Engineer: What surface of the target does this binder cover?

Analyst: A patch formed mainly by two helices and their connecting loop, on a ribosomal protein L7/L12 C-terminal domain-containing protein from Streptomyces. Nothing here is measured; every structure and every effect on binding is a model's prediction.

Engineer: The target sequence is: MSGSKQQIALVTPVAAEVQQEAHAFVADGREAKAVKCLRKATGLGLPEAQAALQLLRSGKALPVDYPQALENLEALDSDLMGELASLLAEGHSVKAVKVLRERMDLSLTSGYRLVKQLEDREAS

Our first working design, a 65-residue minibinder, is: SRGRRLFLEFLADRLERLRRKGYSRETRARVRRAMIRHFMEGPGTPEERMLAAAEASDAVVRAAQ

Modelled complex:
């Protein structure tokens, strides 16, 4: 259903300028163009990009970078964040990526970048 | 060799997930080649090469969609 695809969209960075472009396409009645714009910028599949557009149309902002995407992940599933942090504290970064991707069905790049962002945050 | 071991675990995991999602043998072979090339022949630290391999994998899958 669109709920899990919206969760993927909420943890996938989209530059502010790209979000503005997608908004402009929607305002011009060019929804298909807005989706294409989001797909090109993010590498998301069609269902996930459509969910991203639905979020924008509802007035919700997408994260603009990985720090914001990580904040959204924490808000979506704090238990998962606790699991990832525990695995990282034990030095199990590969397992953390696997757990995140299994729970969220994320691309390898997205999963790896989110875990690295969390690891960097925990080290500071 | 820890970096090589981590890479091989990511590679195996990626290929198995693609198989489960129904990607063709050709697409999976392209992913394998791209990931190995970027990790083994790319510049940077093992972590930087892992990211490059992951990005290459995602690009191959995107092209297959």

How does the Leu51Ile mutant bind by comparison? Leu51, in binder helix 3, rests against target Tyr112 and Arg113.

Analyst: More weakly, the prediction says, with no reliable placement on the target. Isoleucine branches closer to the backbone, which may spoil the fit despite its similar size.

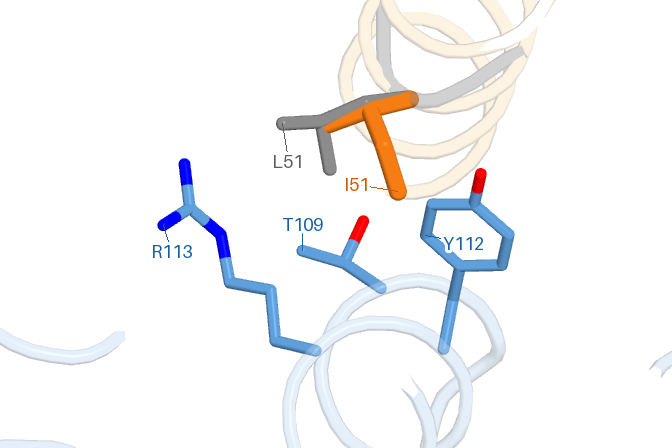
Leu51Ile, with the old side chain gray, the new one orange, and target Thr109, Tyr112 and Arg113 blue. In every panel, a dashed line is a polar contact in that particular model; some don't hold up in repeat predictions, and the text doesn't count them.

Engineer: Arg17, in binder helix 1, lies against target Arg101, hydrogen-bonds to its backbone, and forms salt bridges with target Glu102 and Asp105. Is Arg17Ile harmful or helpful?

Analyst: Harmful, as modelled, and the docking is uncertain. Isoleucine cannot make those polar links, which probably outweigh any repulsion between the two arginines.

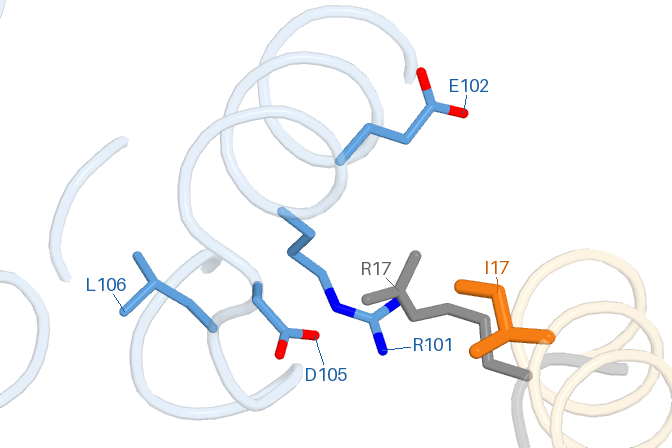
Arg17Ile near target Arg101, Glu102, Asp105 and Leu106.

Engineer: In what direction, if any, would Leu51Ala move binding, shortening the side chain that meets target Tyr112 and Arg113?

Analyst: Downward, by prediction. No clear arrangement emerges, but alanine is probably too small to cover the surface that leucine does.

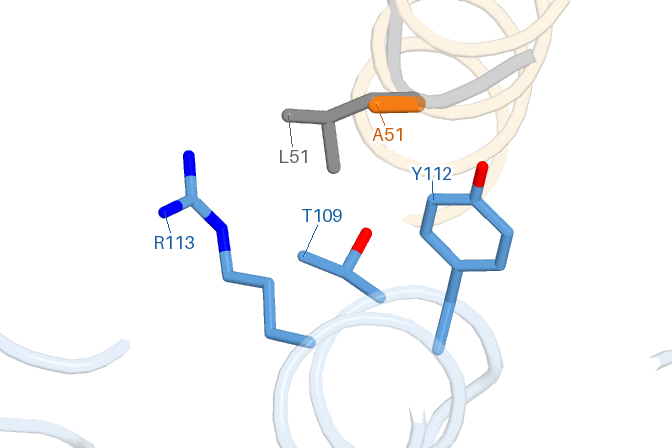
Leu51Ala beside target Thr109, Tyr112 and Arg113.

Engineer: Glu47, in binder helix 3, forms a salt bridge with target Lys116 but sits near the like charge of target Glu119. Gain, loss or no change from Glu47Ile?

Analyst: A predicted loss, without a dependable view of the contacts. A branched hydrophobic residue may suit these charged surroundings poorly.

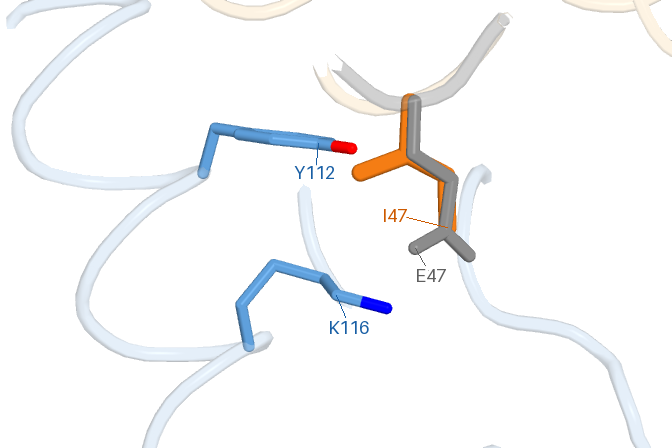
Glu47Ile with target Tyr112 and Lys116.

Engineer: Glu55, in binder helix 3, has a salt bridge to target Arg113, and its backbone hydrogen-bonds to target Thr109. How does Glu55Asp compare?

Analyst: It is expected to bind more weakly, and its position is unresolved. Aspartate keeps the charge, so its shorter reach or lower preference for helices may be responsible.

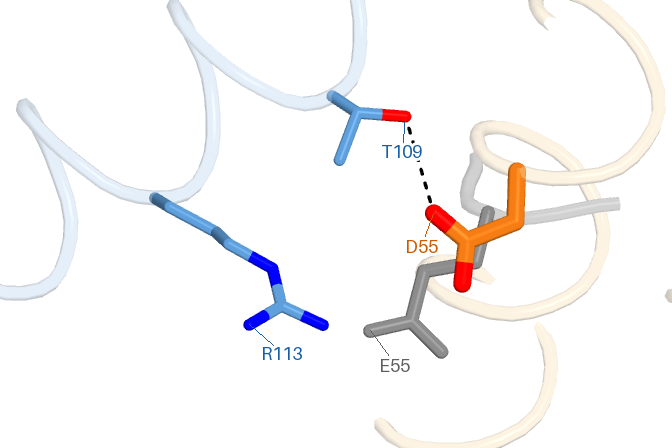
Glu55Asp near target Thr109 and Arg113.

Engineer: Further along that helix, Asp58 hydrogen-bonds to both the backbone and side chain of target Thr109. Does Asp58Asn help or harm?

Analyst: It harms predicted binding and leaves the geometry in doubt. Backbone NH groups at the start of a helix welcome a negative charge, so this part of the target may prefer a carboxylate to an amide.

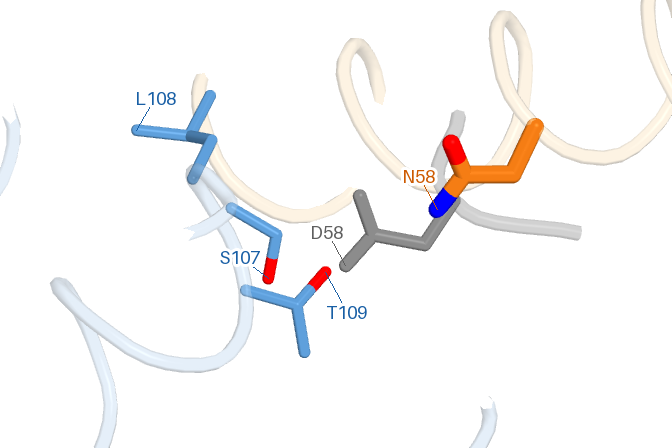
Asp58Asn beside target Ser107, Leu108 and Thr109.

Engineer: Arg2, in binder helix 1, only grazes target Gly91. Which way, if any, would Arg2Thr move binding?

Analyst: Downward in the model, which finds no settled complex. So faint an original contact doesn't explain the result.

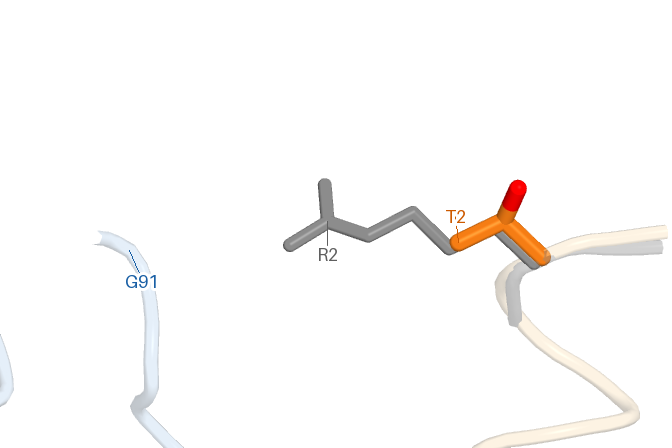
Arg2Thr with target Gly91.

Engineer: Val61, in binder helix 3, has no lasting contact with the target. Gain, loss or no change from Val61Leu?

Analyst: A computed loss, with uncertain placement. The target contacts offer no explanation here.

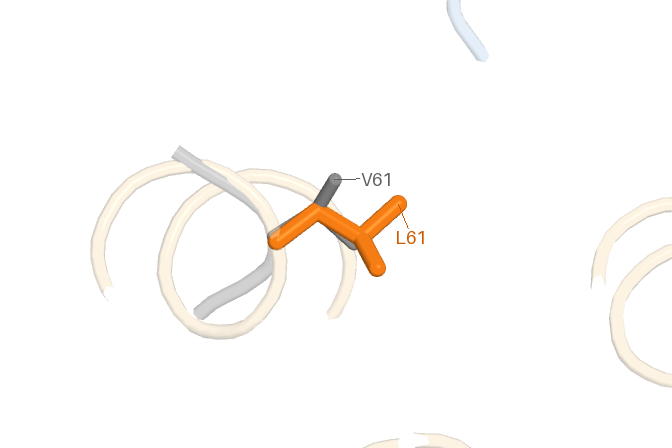
Val61Leu, with no target residue near enough to draw.

Engineer: Lys21, in binder helix 1, forms a salt bridge with target Asp105. How does the Lys21Met mutant bind?

Analyst: Less tightly than the working design, by prediction, and in no well-defined orientation. Methionine is similarly long but neutral, suggesting that the charge pairing matters.

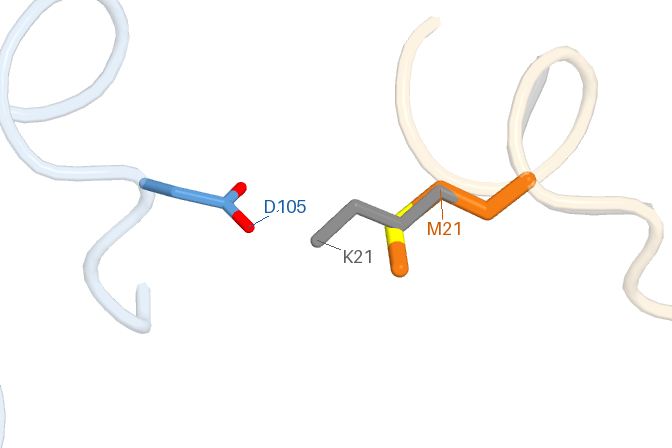
Lys21Met near target Asp105.

Engineer: Is Leu51Met harmful or helpful where the leucine meets target Tyr112 and Arg113?

Analyst: Harmful, the model suggests, though it cannot place the mutant firmly. Methionine is also hydrophobic, so leucine's particular shape seems to count.

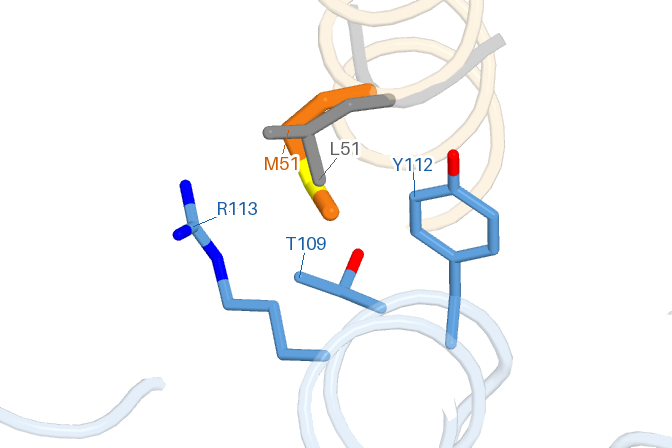
Leu51Met beside target Thr109, Tyr112 and Arg113.

Engineer: Asp58Tyr puts an aromatic ring where the aspartate bonds to target Thr109. Does binding move up, down or neither?

Analyst: Down, as computed, with no trustworthy bound structure. Tyrosine removes the charge and is probably too bulky to sit so close to the target's backbone.

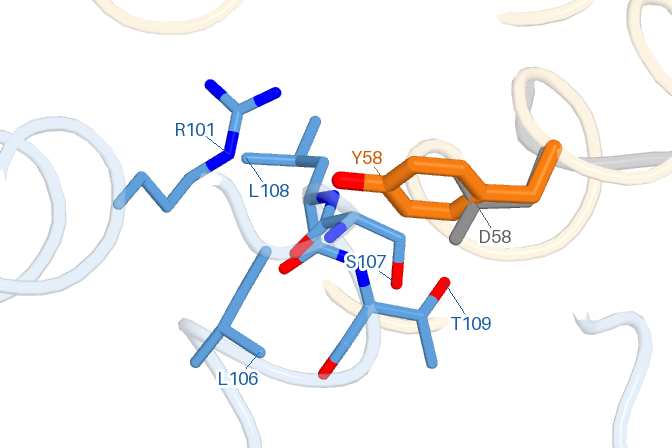
Asp58Tyr with target Arg101 and Leu106 through Thr109.

Engineer: Gain, loss or no change from Glu47Gln, which neutralizes the binder's partner for target Lys116?

Analyst: Essentially no predicted change, so the starting sequence remains the working design. Gln47 just brushes target Tyr112 and Lys116, while binder Met50 now settles against that tyrosine. The salt bridge may be dispensable, or its loss may be offset by the new packing and less repulsion from target Glu119.

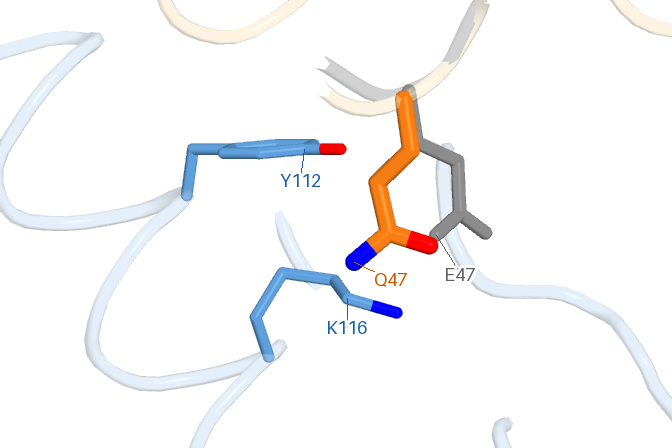
Glu47Gln near target Tyr112 and Lys116.

Engineer: How does Glu47Thr bind, with threonine replacing that same partner of target Lys116?

Analyst: More weakly, according to the model, and its docking is unclear. Since neutral glutamine is tolerated, lost charge alone is an unlikely cause. Threonine and isoleucine both branch next to the backbone, which may disturb the helix.

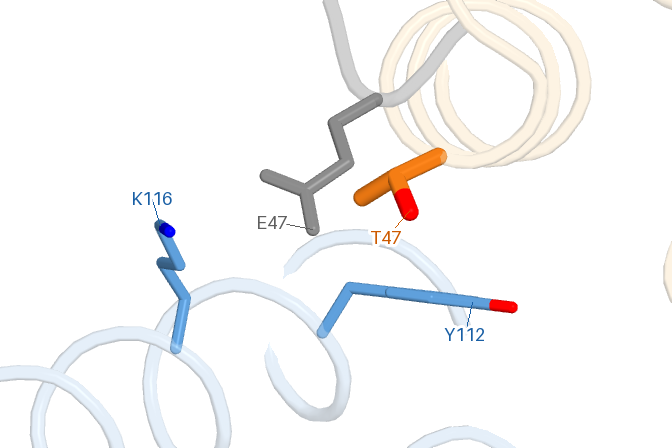
Glu47Thr beside target Tyr112 and Lys116.

Engineer: Asp13, in binder helix 1, leans on target Lys98 and forms a salt bridge with target Arg101. Is Asp13Asn harmful or helpful?

Analyst: Very helpful, by prediction, and this mutant becomes the working design. Asn13 only skims target Val94 and Lys98, but contacts grow elsewhere. Binder Glu47 packs against target Lys116, binder Met50 meets target Tyr112, and binder Asp58 adds a hydrogen bond to the backbone of target Leu108. Binder Arg62 leaves target Gly43. Giving up the salt bridge may let helix 3 seat better.

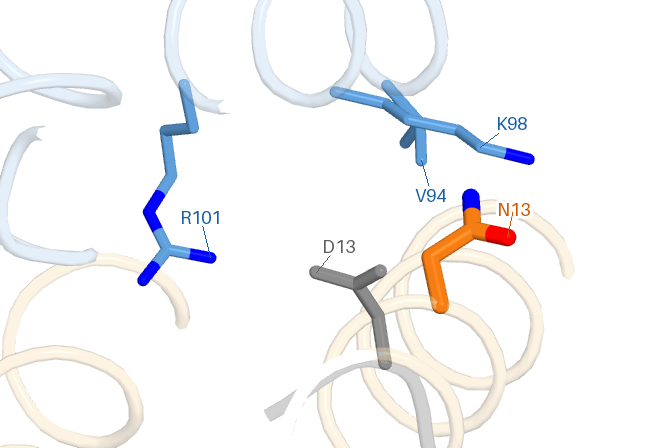
Asp13Asn with target Val94, Lys98 and Arg101.

Engineer: On that background, which way, if any, would Arg17Trp move binding? The arginine still engages target Arg101, Glu102 and Asp105.

Analyst: Sharply downward in the prediction, with no convincing placement. Tryptophan, like isoleucine, lacks the positive charge, and its bulk apparently cannot replace the polar network.

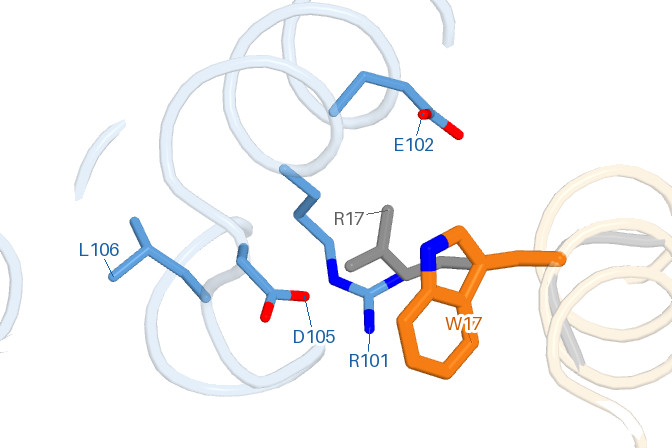
Arg17Trp near target Arg101, Glu102, Asp105 and Leu106.

Engineer: Gain, loss or no change from Leu51Gln, at the contact with target Tyr112 and Arg113?

Analyst: A large predicted loss. The new contacts cannot be read reliably, but a polar amide is probably a poor substitute for leucine against an aromatic ring and an arginine's hydrocarbon stem.

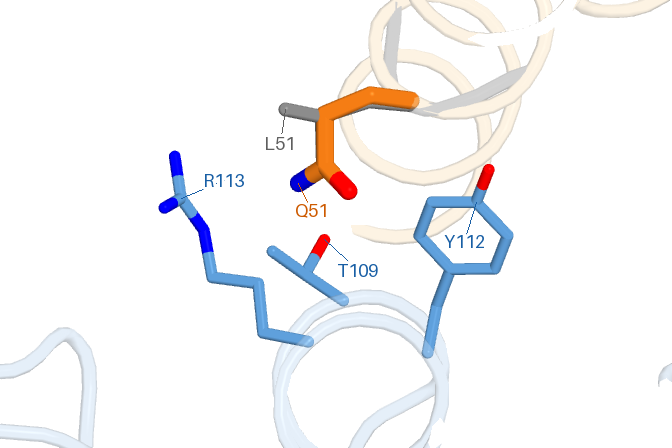
Leu51Gln beside target Thr109, Tyr112 and Arg113.

Engineer: In the working design, Leu6 of helix 1 makes only glancing contact with target Val94. How does Leu6Gln compare?

Analyst: It is predicted to bind far more tightly, so the swap joins Asp13Asn in the working design. Gln6 makes fuller contact with target Val94. Its stem may cover the valine while its polar tip suits the edge of the interface.

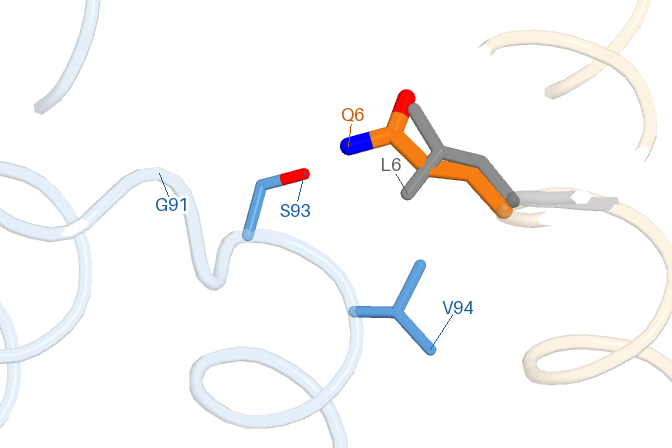
Leu6Gln with target Gly91, Ser93 and Val94.

Engineer: Binder Asp58 now touches target Leu108 and hydrogen-bonds to the backbones of target Leu108 and Thr109, plus the threonine's side chain. Does Asp58Glu help or harm?

Analyst: It does great harm to modelled binding and is dropped. Glu58 keeps those hydrogen bonds, adds one to target Ser107 and shifts its packing to target Thr109. However, binder Ala54 and Glu55 lose their backbone hydrogen bonds to that threonine, and Glu55 stops packing against it. The extra carbon probably pushes the helix away, costing the neighbors their contacts.

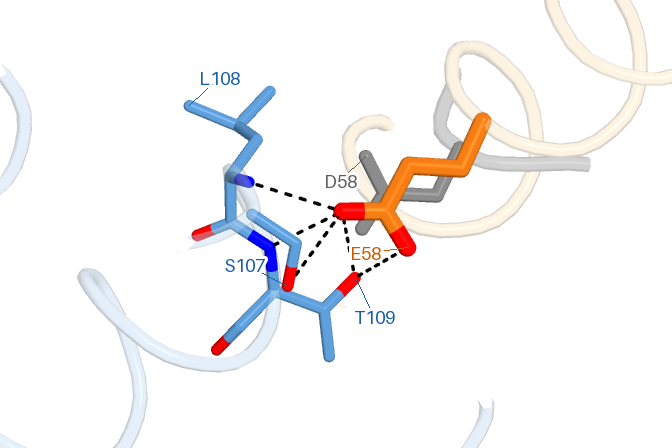
Asp58Glu near target Ser107, Leu108 and Thr109.

Engineer: Arg14, in binder helix 1, rests on target Leu108, close to the positive charge of target Arg101. In what direction, if any, would Arg14Gln move binding?

Analyst: Upward, as predicted, and the swap is kept. Gln14 still contacts target Leu108 and now hydrogen-bonds to target Arg101. Binder Met35, in helix 2, also reaches that leucine, while binder Asp58 trades its packing there for a hydrogen bond to target Ser107. Replacing a repulsion with a hydrogen bond is the likely benefit.

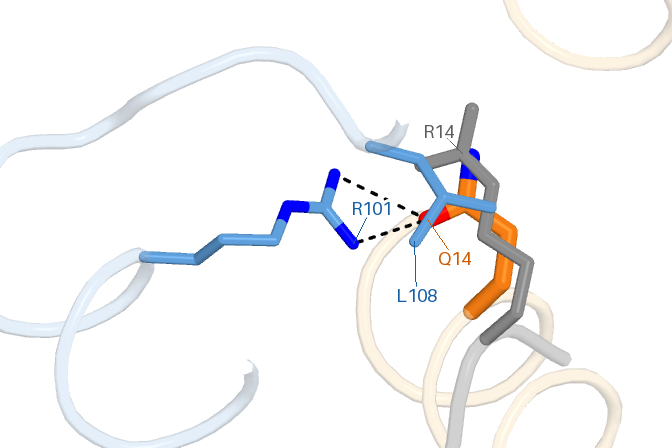
Arg14Gln beside target Arg101 and Leu108.

Engineer: Which design is best overall?

Analyst: The one carrying Leu6Gln, Asp13Asn and Arg14Gln. Its predicted binding is far better than the starting design's, and its interface is modelled with confidence. Its sequence is: SRGRRQFLEFLANQLERLRRKGYSRETRARVRRAMIRHFMEGPGTPEERMLAAAEASDAVVRAAQ

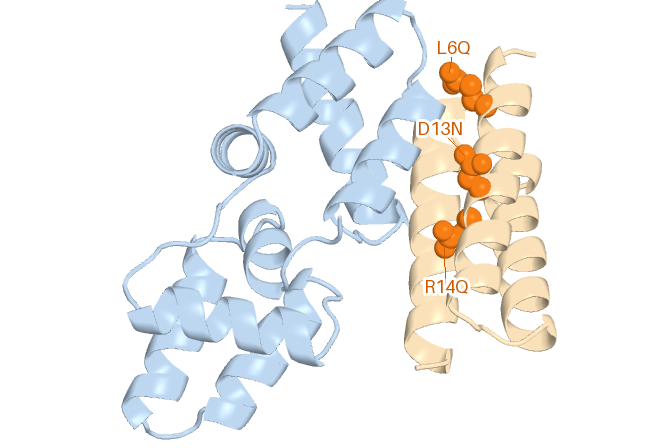
The final complex, with the target pale blue, the binder pale orange and the changed side chains as orange spheres.

Engineer: So what does this target want from a binder?

Analyst: On binder helix 3, the predictions favor a close fit around target Leu108 and Thr109. That means a short, negative Asp58, with the backbones of Ala54 and Glu55 near enough to hydrogen-bond to the threonine. Binder Leu51 covers target Tyr112 and Arg113 and outperforms every replacement tried, while binder position 47 accepts glutamate or glutamine. Binder Phe10, Met35 and Met50 add hydrophobic packing, though no swap tests them.

On binder helix 1, they favor positive Arg17 and Lys21 facing target Asp105, but neutral amides at positions 13 and 14 near the target's basic Lys98 and Arg101. Glutamine suits binder position 6, where it finally both covers target Val94 and hydrogen-bonds to target Ser93.

The predictions argue against hydrophobic replacements at binder positions 17 and 21, branching next to the backbone at 47 and 51, shortening Glu55, and neutralizing or lengthening Asp58. They also favor keeping binder Arg2 and Val61, for reasons the contacts don't reveal.